Mutating a minibinder against a bacterial TPP-binding domain

The target is a bacterial thiamine pyrophosphate enzyme TPP-binding domain-containing protein.

Target sequence: MFTYQGDGDLACIGTAETLHALNRGENITIIFINNAIYGMTGGQMAPTTLIGQKTATCPYGRDPKLHGFPLNISDLAARLEGTCYVTRQSVETVASIRKAKAAIKKAFQASMDKKGSSLIEIVSTCNSGWKLSPVDANKWMEENMFKKYVPGDLKNTIDE

Starting minibinder: GDEDEYANMSFEEFLELVKKPHDITFENPKAALVIALAAAEVMEEYKDRDIDPDSVLVVVIPDGDKIRRFVFNAKGVRVIS

Predicted starting complex, target first:
Amino acid sequence: MFTYQGDGDLACIGTAETLHALNRGENITIIFINNAIYGMTGGQMAPTTLIGQKTATCPYGRDPKLHGFPLNISDLAARLEGTCYVTRQSVETVASIRKAKAAIKKAFQASMDKKGSSLIEIVSTCNSGWKLSPVDANKWMEENMFKKYVPGDLKNTIDE
Amino acid sequence: GDEDEYANMSFEEFLELVKKPHDITFENPKAALVIALAAAEVMEEYKDRDIDPDSVLVVVIPDGDKIRRFVFNAKGVRVIS
């Protein structure tokens, strides 16, 4: 049984009801934004905050011994038998925006066609929480977040 | 609360909220816009169908220290907190 931890990224995904809905194959699409922090004003550590990533509430960076390891929520969702589409997207380029829009449409169409549940993770920058320019934030995301949260489809049974 | 102000809106109203937010700050307004456009396109595609009201799109968007959930279905957009 999956227990809820924290109230940020896991409020939609980490609740037992949400995980059961995904695994039952309910006709829903869930989208969550992964910017590796929690709270726009504070830059708080989130379940997805990377090892060594510094936040306002964790100035020396995530330490697995103190805070646990980063949670890869989409990998877990892809292992649920009830999900038909699990994908990781981003919106930092024209090409990535096109892919994200197509993925969201595909997931929502699958829900409307009663094909099962879908989860879309959007890997995102957070300028306010990261204290970086837009250009530097995109570079950091590509060099760090994309290594842990790799863009692409994790599960797709819609096209089969 | 703030959720009640946005509890029932059309897709057009949600798109305007993304473009010109008042009480909701979108961490990634580009992502919110892409989601809104994708949802509007699919809902137009399915407008003449007998749509299961339980077939929904749920979007989780951070709003300051809060989390907002937007539920999209055949009739529009609801905010659930």

All structures and effects on binding described here were computed, and none was measured.

Round 1 applied E27→Y/M43→A/Y46→F/G64→I to the starting design. Binder E27 had touched target M40 and C126, M43 had rested on target F108 and M112, Y46 had hydrogen-bonded to target D113, and G64 had grazed target G39 and M40. Predicted affinity fell. In a shifted pose, Y27 and I64 met target M40, but A43 lost contact and F46 lacked the hydroxyl for the hydrogen bond, losses that may have outweighed the gains.

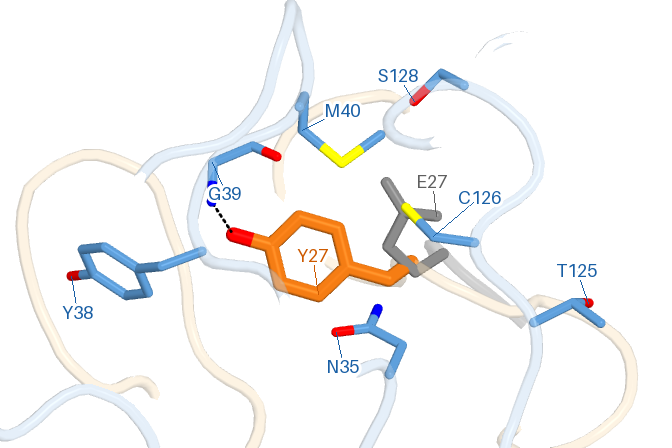
E27→Y near target G39, M40 and C126, with the old side chain gray, the new one orange and target residues blue. Dashes in these pictures mark polar contacts in a single prediction; some don't hold up in repeat predictions, and the text doesn't count them.

Round 2 tried P62→I/G64→E/K66→V, again on the starting design. Binder P62 had lain against target I33, G64 had skimmed the target's G39–M40 loop, and K66 had no steady partner. The set was predicted to improve binding and became the current lead. The pose moved, and I62 formed backbone hydrogen bonds with target I31 and I33 while packing against I30 and F32. Binder E64 hydrogen-bonded to target N35 and the backbone of G39 and M40; V66 stayed free. Proline lacks a backbone NH, so replacing it probably extended the strand pairing, while glutamate could anchor the adjoining loop.

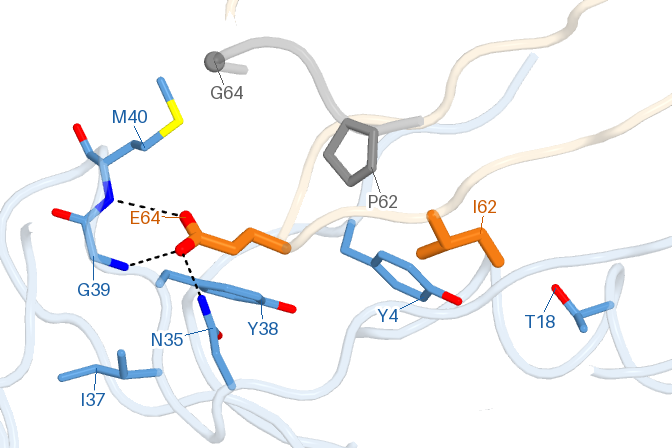
G64→E/P62→I near target N35, Y38, G39 and M40, with the old binder overlaid on the new pose.

Round 3 introduced E41→S/D65→E. On the binder's second helix, E41 had formed salt bridges with target K101 and K105, while D65 had touched target Y38. The variant ranked lower. S41 kept a hydrogen bond to target K105, and E65 reached target G6. Giving up a negative charge beside the lysines was a likely cost.

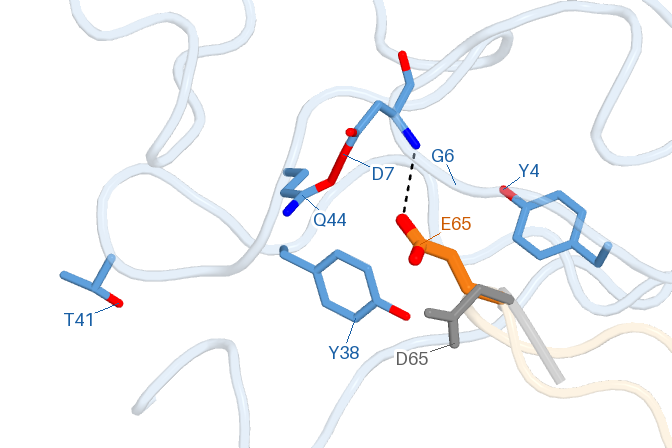
D65→E near target G6 and Y38.

Round 4 placed R49→Y/I51→F in a binder loop, where R49 had formed a salt bridge with target D113 and I51 had brushed target M112. Predicted binding was reduced. F51 settled on M112, but the salt bridge vanished and binder M43 left M112, suggesting that the rings displaced useful contacts.

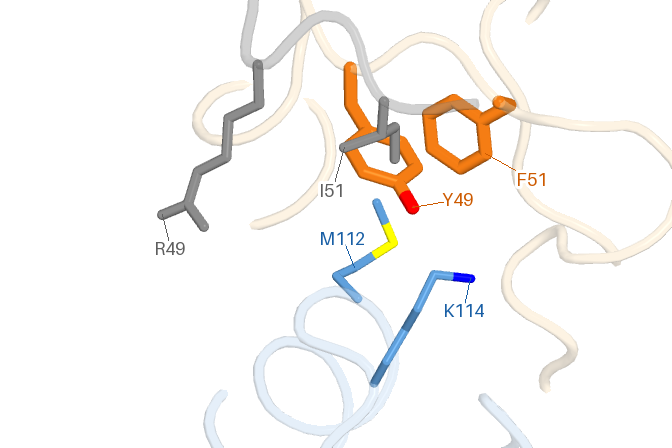
R49→Y/I51→F near target M112 and K114, with the old binder overlaid on the new pose.

Round 5 combined Y46→T/V56→A/I61→L/E64→D. Binder Y46 had contacted target Q109, M112 and D113, V56 had grazed target M112, I61 had grazed target I31 and I33, and E64 had gripped the target's N35–M40 loop. These mutations were predicted to weaken binding. L61 packed more closely, but T46 and A56 made little or no contact, and D64 retained only target Y38. Aspartate kept the charge yet was perhaps too short for glutamate's hydrogen bonds.

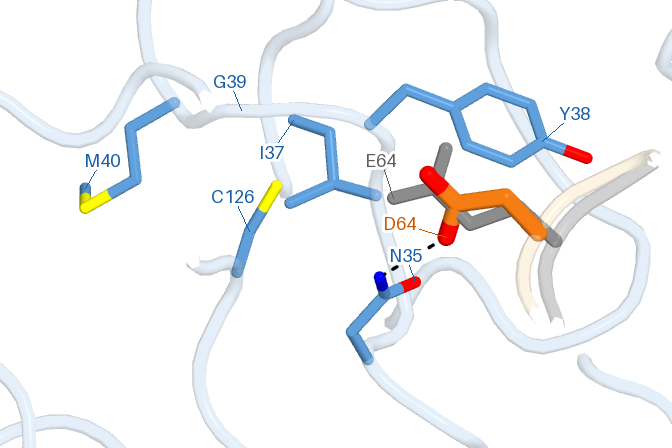
E64→D near target N35, Y38, G39 and M40.

In round 6 the mutations were E45→K/D65→S. Binder E45 had hydrogen-bonded to target Q109, and D65 had leaned on target Y38. Predicted affinity rose, and both were carried forward. K45 and S65 made only glancing contacts, so the interface offered no clear explanation.

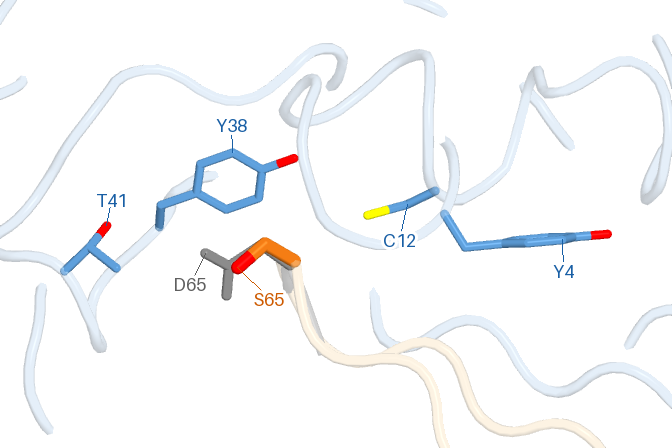
D65→S near target C12 and Y38.

Round 7 tested A38→R/D63→N. The binder's helical A38 had nestled against target I104 and F108, and its strand residue D63 against target I33. The pair was predicted to impair binding severely, and no reliable complex emerged. A long, charged arginine probably could not fit the hydrophobic space that alanine had occupied.

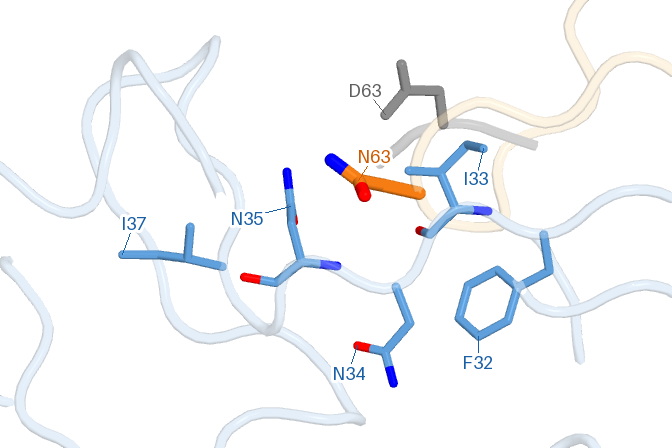
D63→N near target I33 and N35, with the variant overlaid on the earlier design's pose.

Round 8 brought E41→L/L57→Q/V59→T/E64→K. Binder E41 had paired with the target lysines, L57 and V59 had shared target F108, and E64 had held the target's N35–M40 loop. The variant ranked far lower, and its placement on the target was uncertain. Removing both acids while making the strand more polar could have harmed several parts of the interface at once.

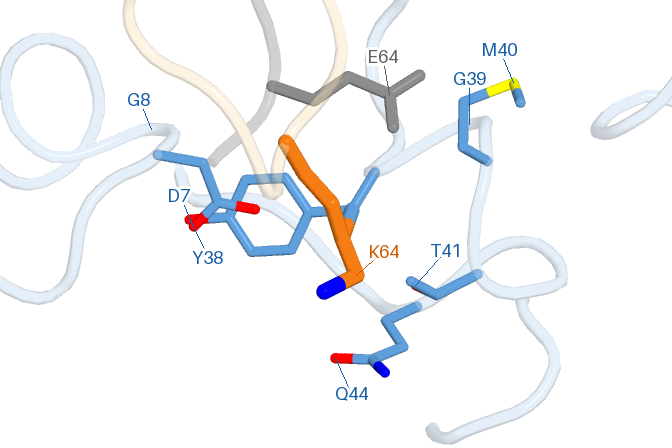
E64→K near target Y38, G39 and M40.

Round 9 made the mutations V58→A/E64→Q. Binder V58 had packed against target I28 and paired with the T29 backbone, while E64 had bonded to target N35, G39 and M40. Predicted affinity dropped sharply. The binder shifted, its V59 left target I31 and F108, and Q64 traded the loop hydrogen bonds for a bond to target T48. Either a smaller strand residue or a neutral amide in place of the carboxylate may have unsettled the pose.

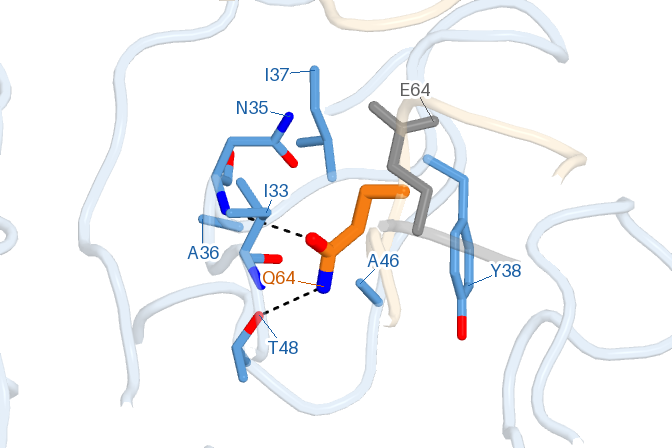
E64→Q near target N35, Y38 and T48.

Round 10 tried G1→S/F26→G/L37→E/I51→G, at binder positions with no steady hold on the target. Predicted binding was improved, making this the current lead. Only E37 gained a direct partner, forming a salt bridge with target K101. An extra acid beside that lysine was a plausible reason, though it was never tested alone.

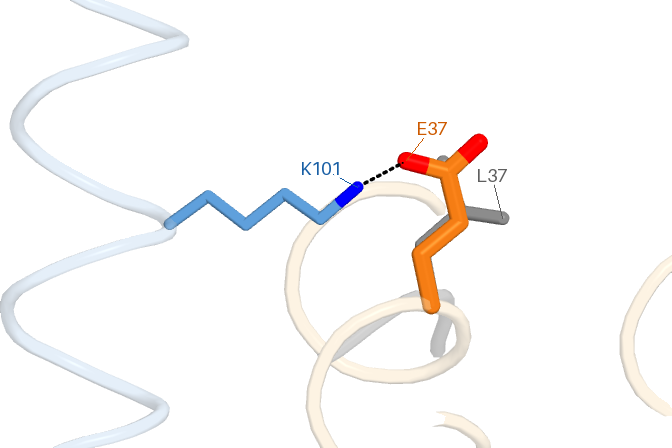
L37→E beside target K101.

Round 11 introduced I24→K/V34→A. Binder I24 had no regular contact, and V34 had rested against target K101. The design ranked lower. A34 still touched K101 and K24 found no partner, but the hydrogen bonds from binder N28 and K45 to target S124 and Q109 disappeared, hinting at an indirect effect.

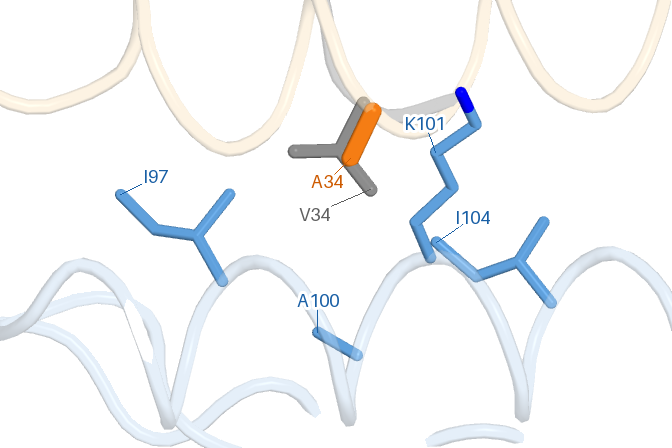
V34→A near target I97, A100, K101 and I104.

Round 12 tested K30→R/A31→I/I67→T. Binder K30 had touched target V91, A31 had lightly met target I33, V91 and I122, and I67 had no steady contact. Predicted binding was essentially unchanged, so the current lead stayed. R30 hydrogen-bonded to the target V91 backbone, and binder I31 packed more fully into its hydrophobic patch. Added contacts did not guarantee a better prediction.

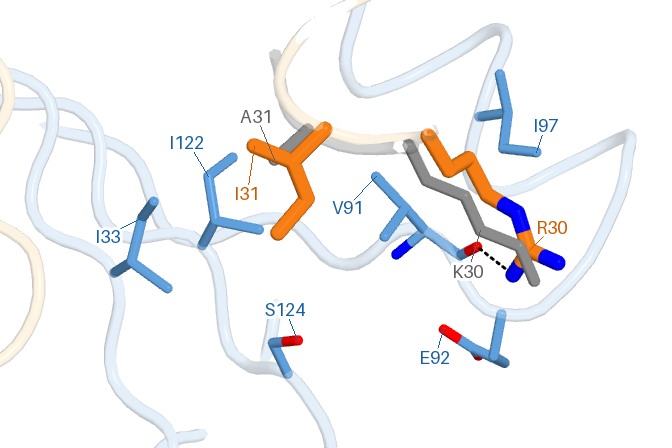
A31→I/K30→R near target I33, V91, I97 and I122.

Round 13 paired E41→R/L57→F. Binder E41 had bridged target K101 and K105, and L57 had lain across target F108 and M112. The mutations were predicted to weaken binding greatly. R41 put positive charge next to K105, and F57 kept F108 but lost M112. Repulsion in place of attraction was a likely cause, possibly compounded by the ring's poorer fit.

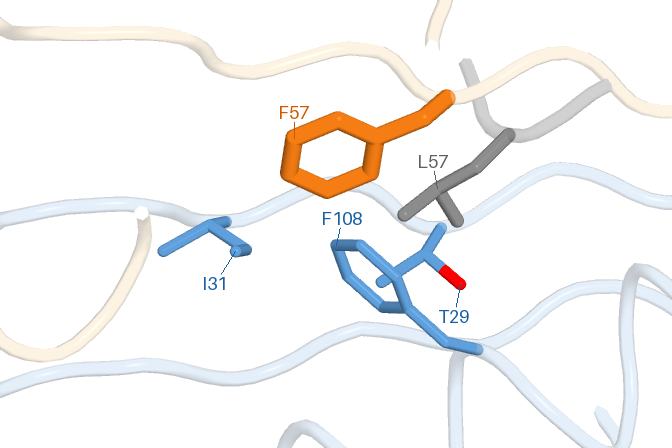
L57→F near target T29, I31 and F108, with the old binder overlaid on the new pose.

Round 14 applied D2→H/D63→A. Binder D2 had no steady target contact, whereas D63 had sat against target I33. The variant ranked higher and became the current lead. H2 stayed free and A63 kept the I33 contact, while binder T25 also reached that residue and E27 gained hydrogen bonds to the backbone of target N127 and S128. Alanine probably suited a hydrophobic neighbor better than aspartate had.

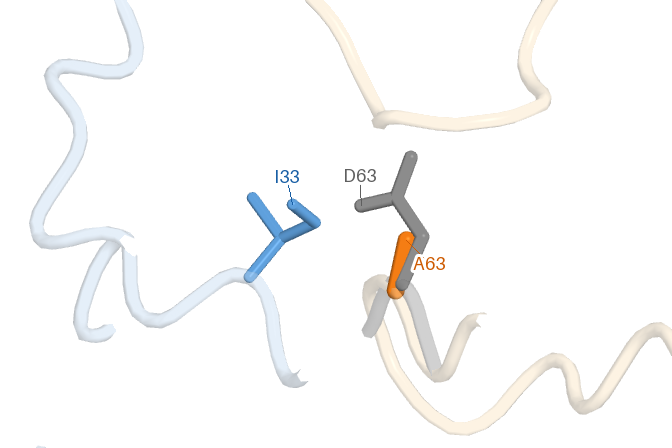
D63→A beside target I33.

Round 15 combined E27→R/A31→Y/K45→R/V60→I. Binder E27 had bonded to target N127 and S128, A31 had touched target I122, K45 had bonded to target Q109, and V60 had paired with the target strand. Predicted affinity declined. I60 preserved the pairing and Y31 added packing, but R27 lost the backbone hydrogen bonds and R45 approached the like-charged target K105. Either arginine could have contributed.

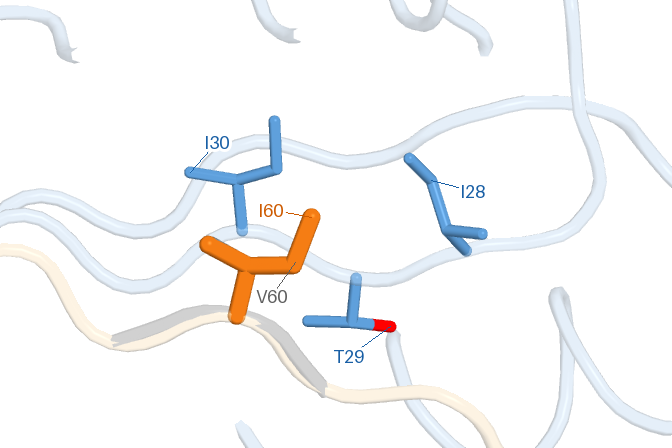
V60→I near target I28, T29 and I30.

Round 16 tried I35→Y/Y46→F. Binder I35 had packed against target I31, while Y46 had touched target M112 and hydrogen-bonded to Q109. The pair was predicted to impair binding. Y35 additionally reached target I104, but F46 lost the hydrogen bond and binder E27 let go of the target backbone. The missing hydroxyl or added bulk at position 35 may have been responsible.

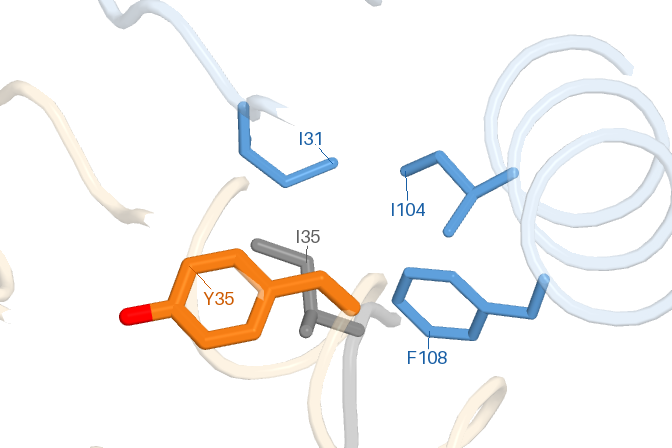
I35→Y near target I31, I104 and F108.

Round 17 introduced A31→M/E37→Q/I61→E/E64→I. Binder A31 had met target I122, E37 had paired with target K101, I61 had grazed target I31 and I33, and E64 had secured the target's N35–M40 loop. Predicted binding was greatly reduced, with no trustworthy binding geometry. Losing both acidic anchors and placing a charge beside the target's isoleucines were plausible causes.

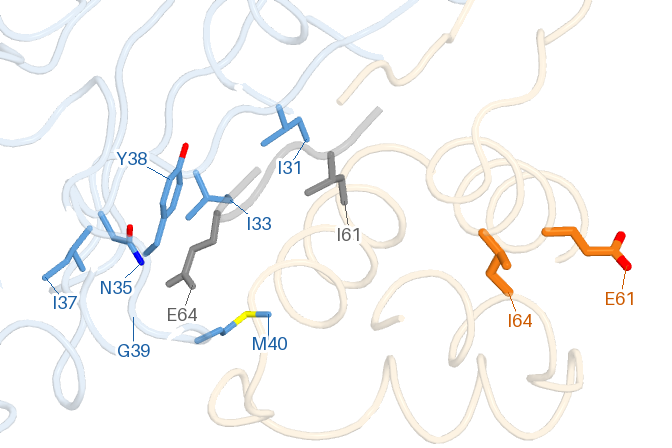
E64→I/I61→E near target I31, I33, N35 and M40, with the variant overlaid on the earlier design's pose.

The best design was the round 14 lead, carrying the mutations from rounds 2, 6, 10 and 14. It ranked far above the start, with a confidently predicted interface.

Final minibinder: SHEDEYANMSFEEFLELVKKPHDITGENPKAALVIAEAAAEVMEKYKDRDGDPDSVLVVVIIAESVIRRFVFNAKGVRVIS

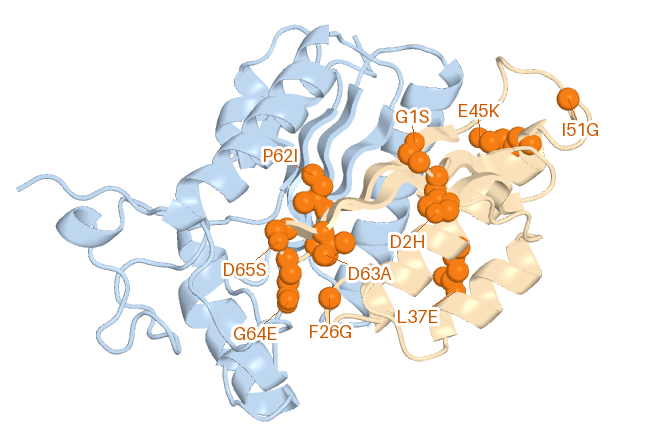
The whole final complex, with the target pale blue, the binder pale orange and side chains that differ from the start as orange spheres.

Although no mutation was tested alone, the predictions favor a binder strand that pairs with target T29 through I33, using V58, V60 and I62, followed by a small, nonpolar A63. They favor glutamate at binder position 64 to hold the target's N35–M40 loop; every variant that replaced it ranked lower. Binder E27 and N28 add polar contacts around target S124–S128.

Against the target helix, the predictions favor a small A38 and hydrophobic V42, M43, L57 and V59 covering target I104, F108 and M112, with binder Y46 offering a hydroxyl at the edge. Acidic binder residues at 37 and 41 complement target K101 and K105. They argue against proline at binder position 62, positive charge at 41, arginine at 38, polar residues in the hydrophobic contacts, and extra bulk that displaces existing hydrogen bonds.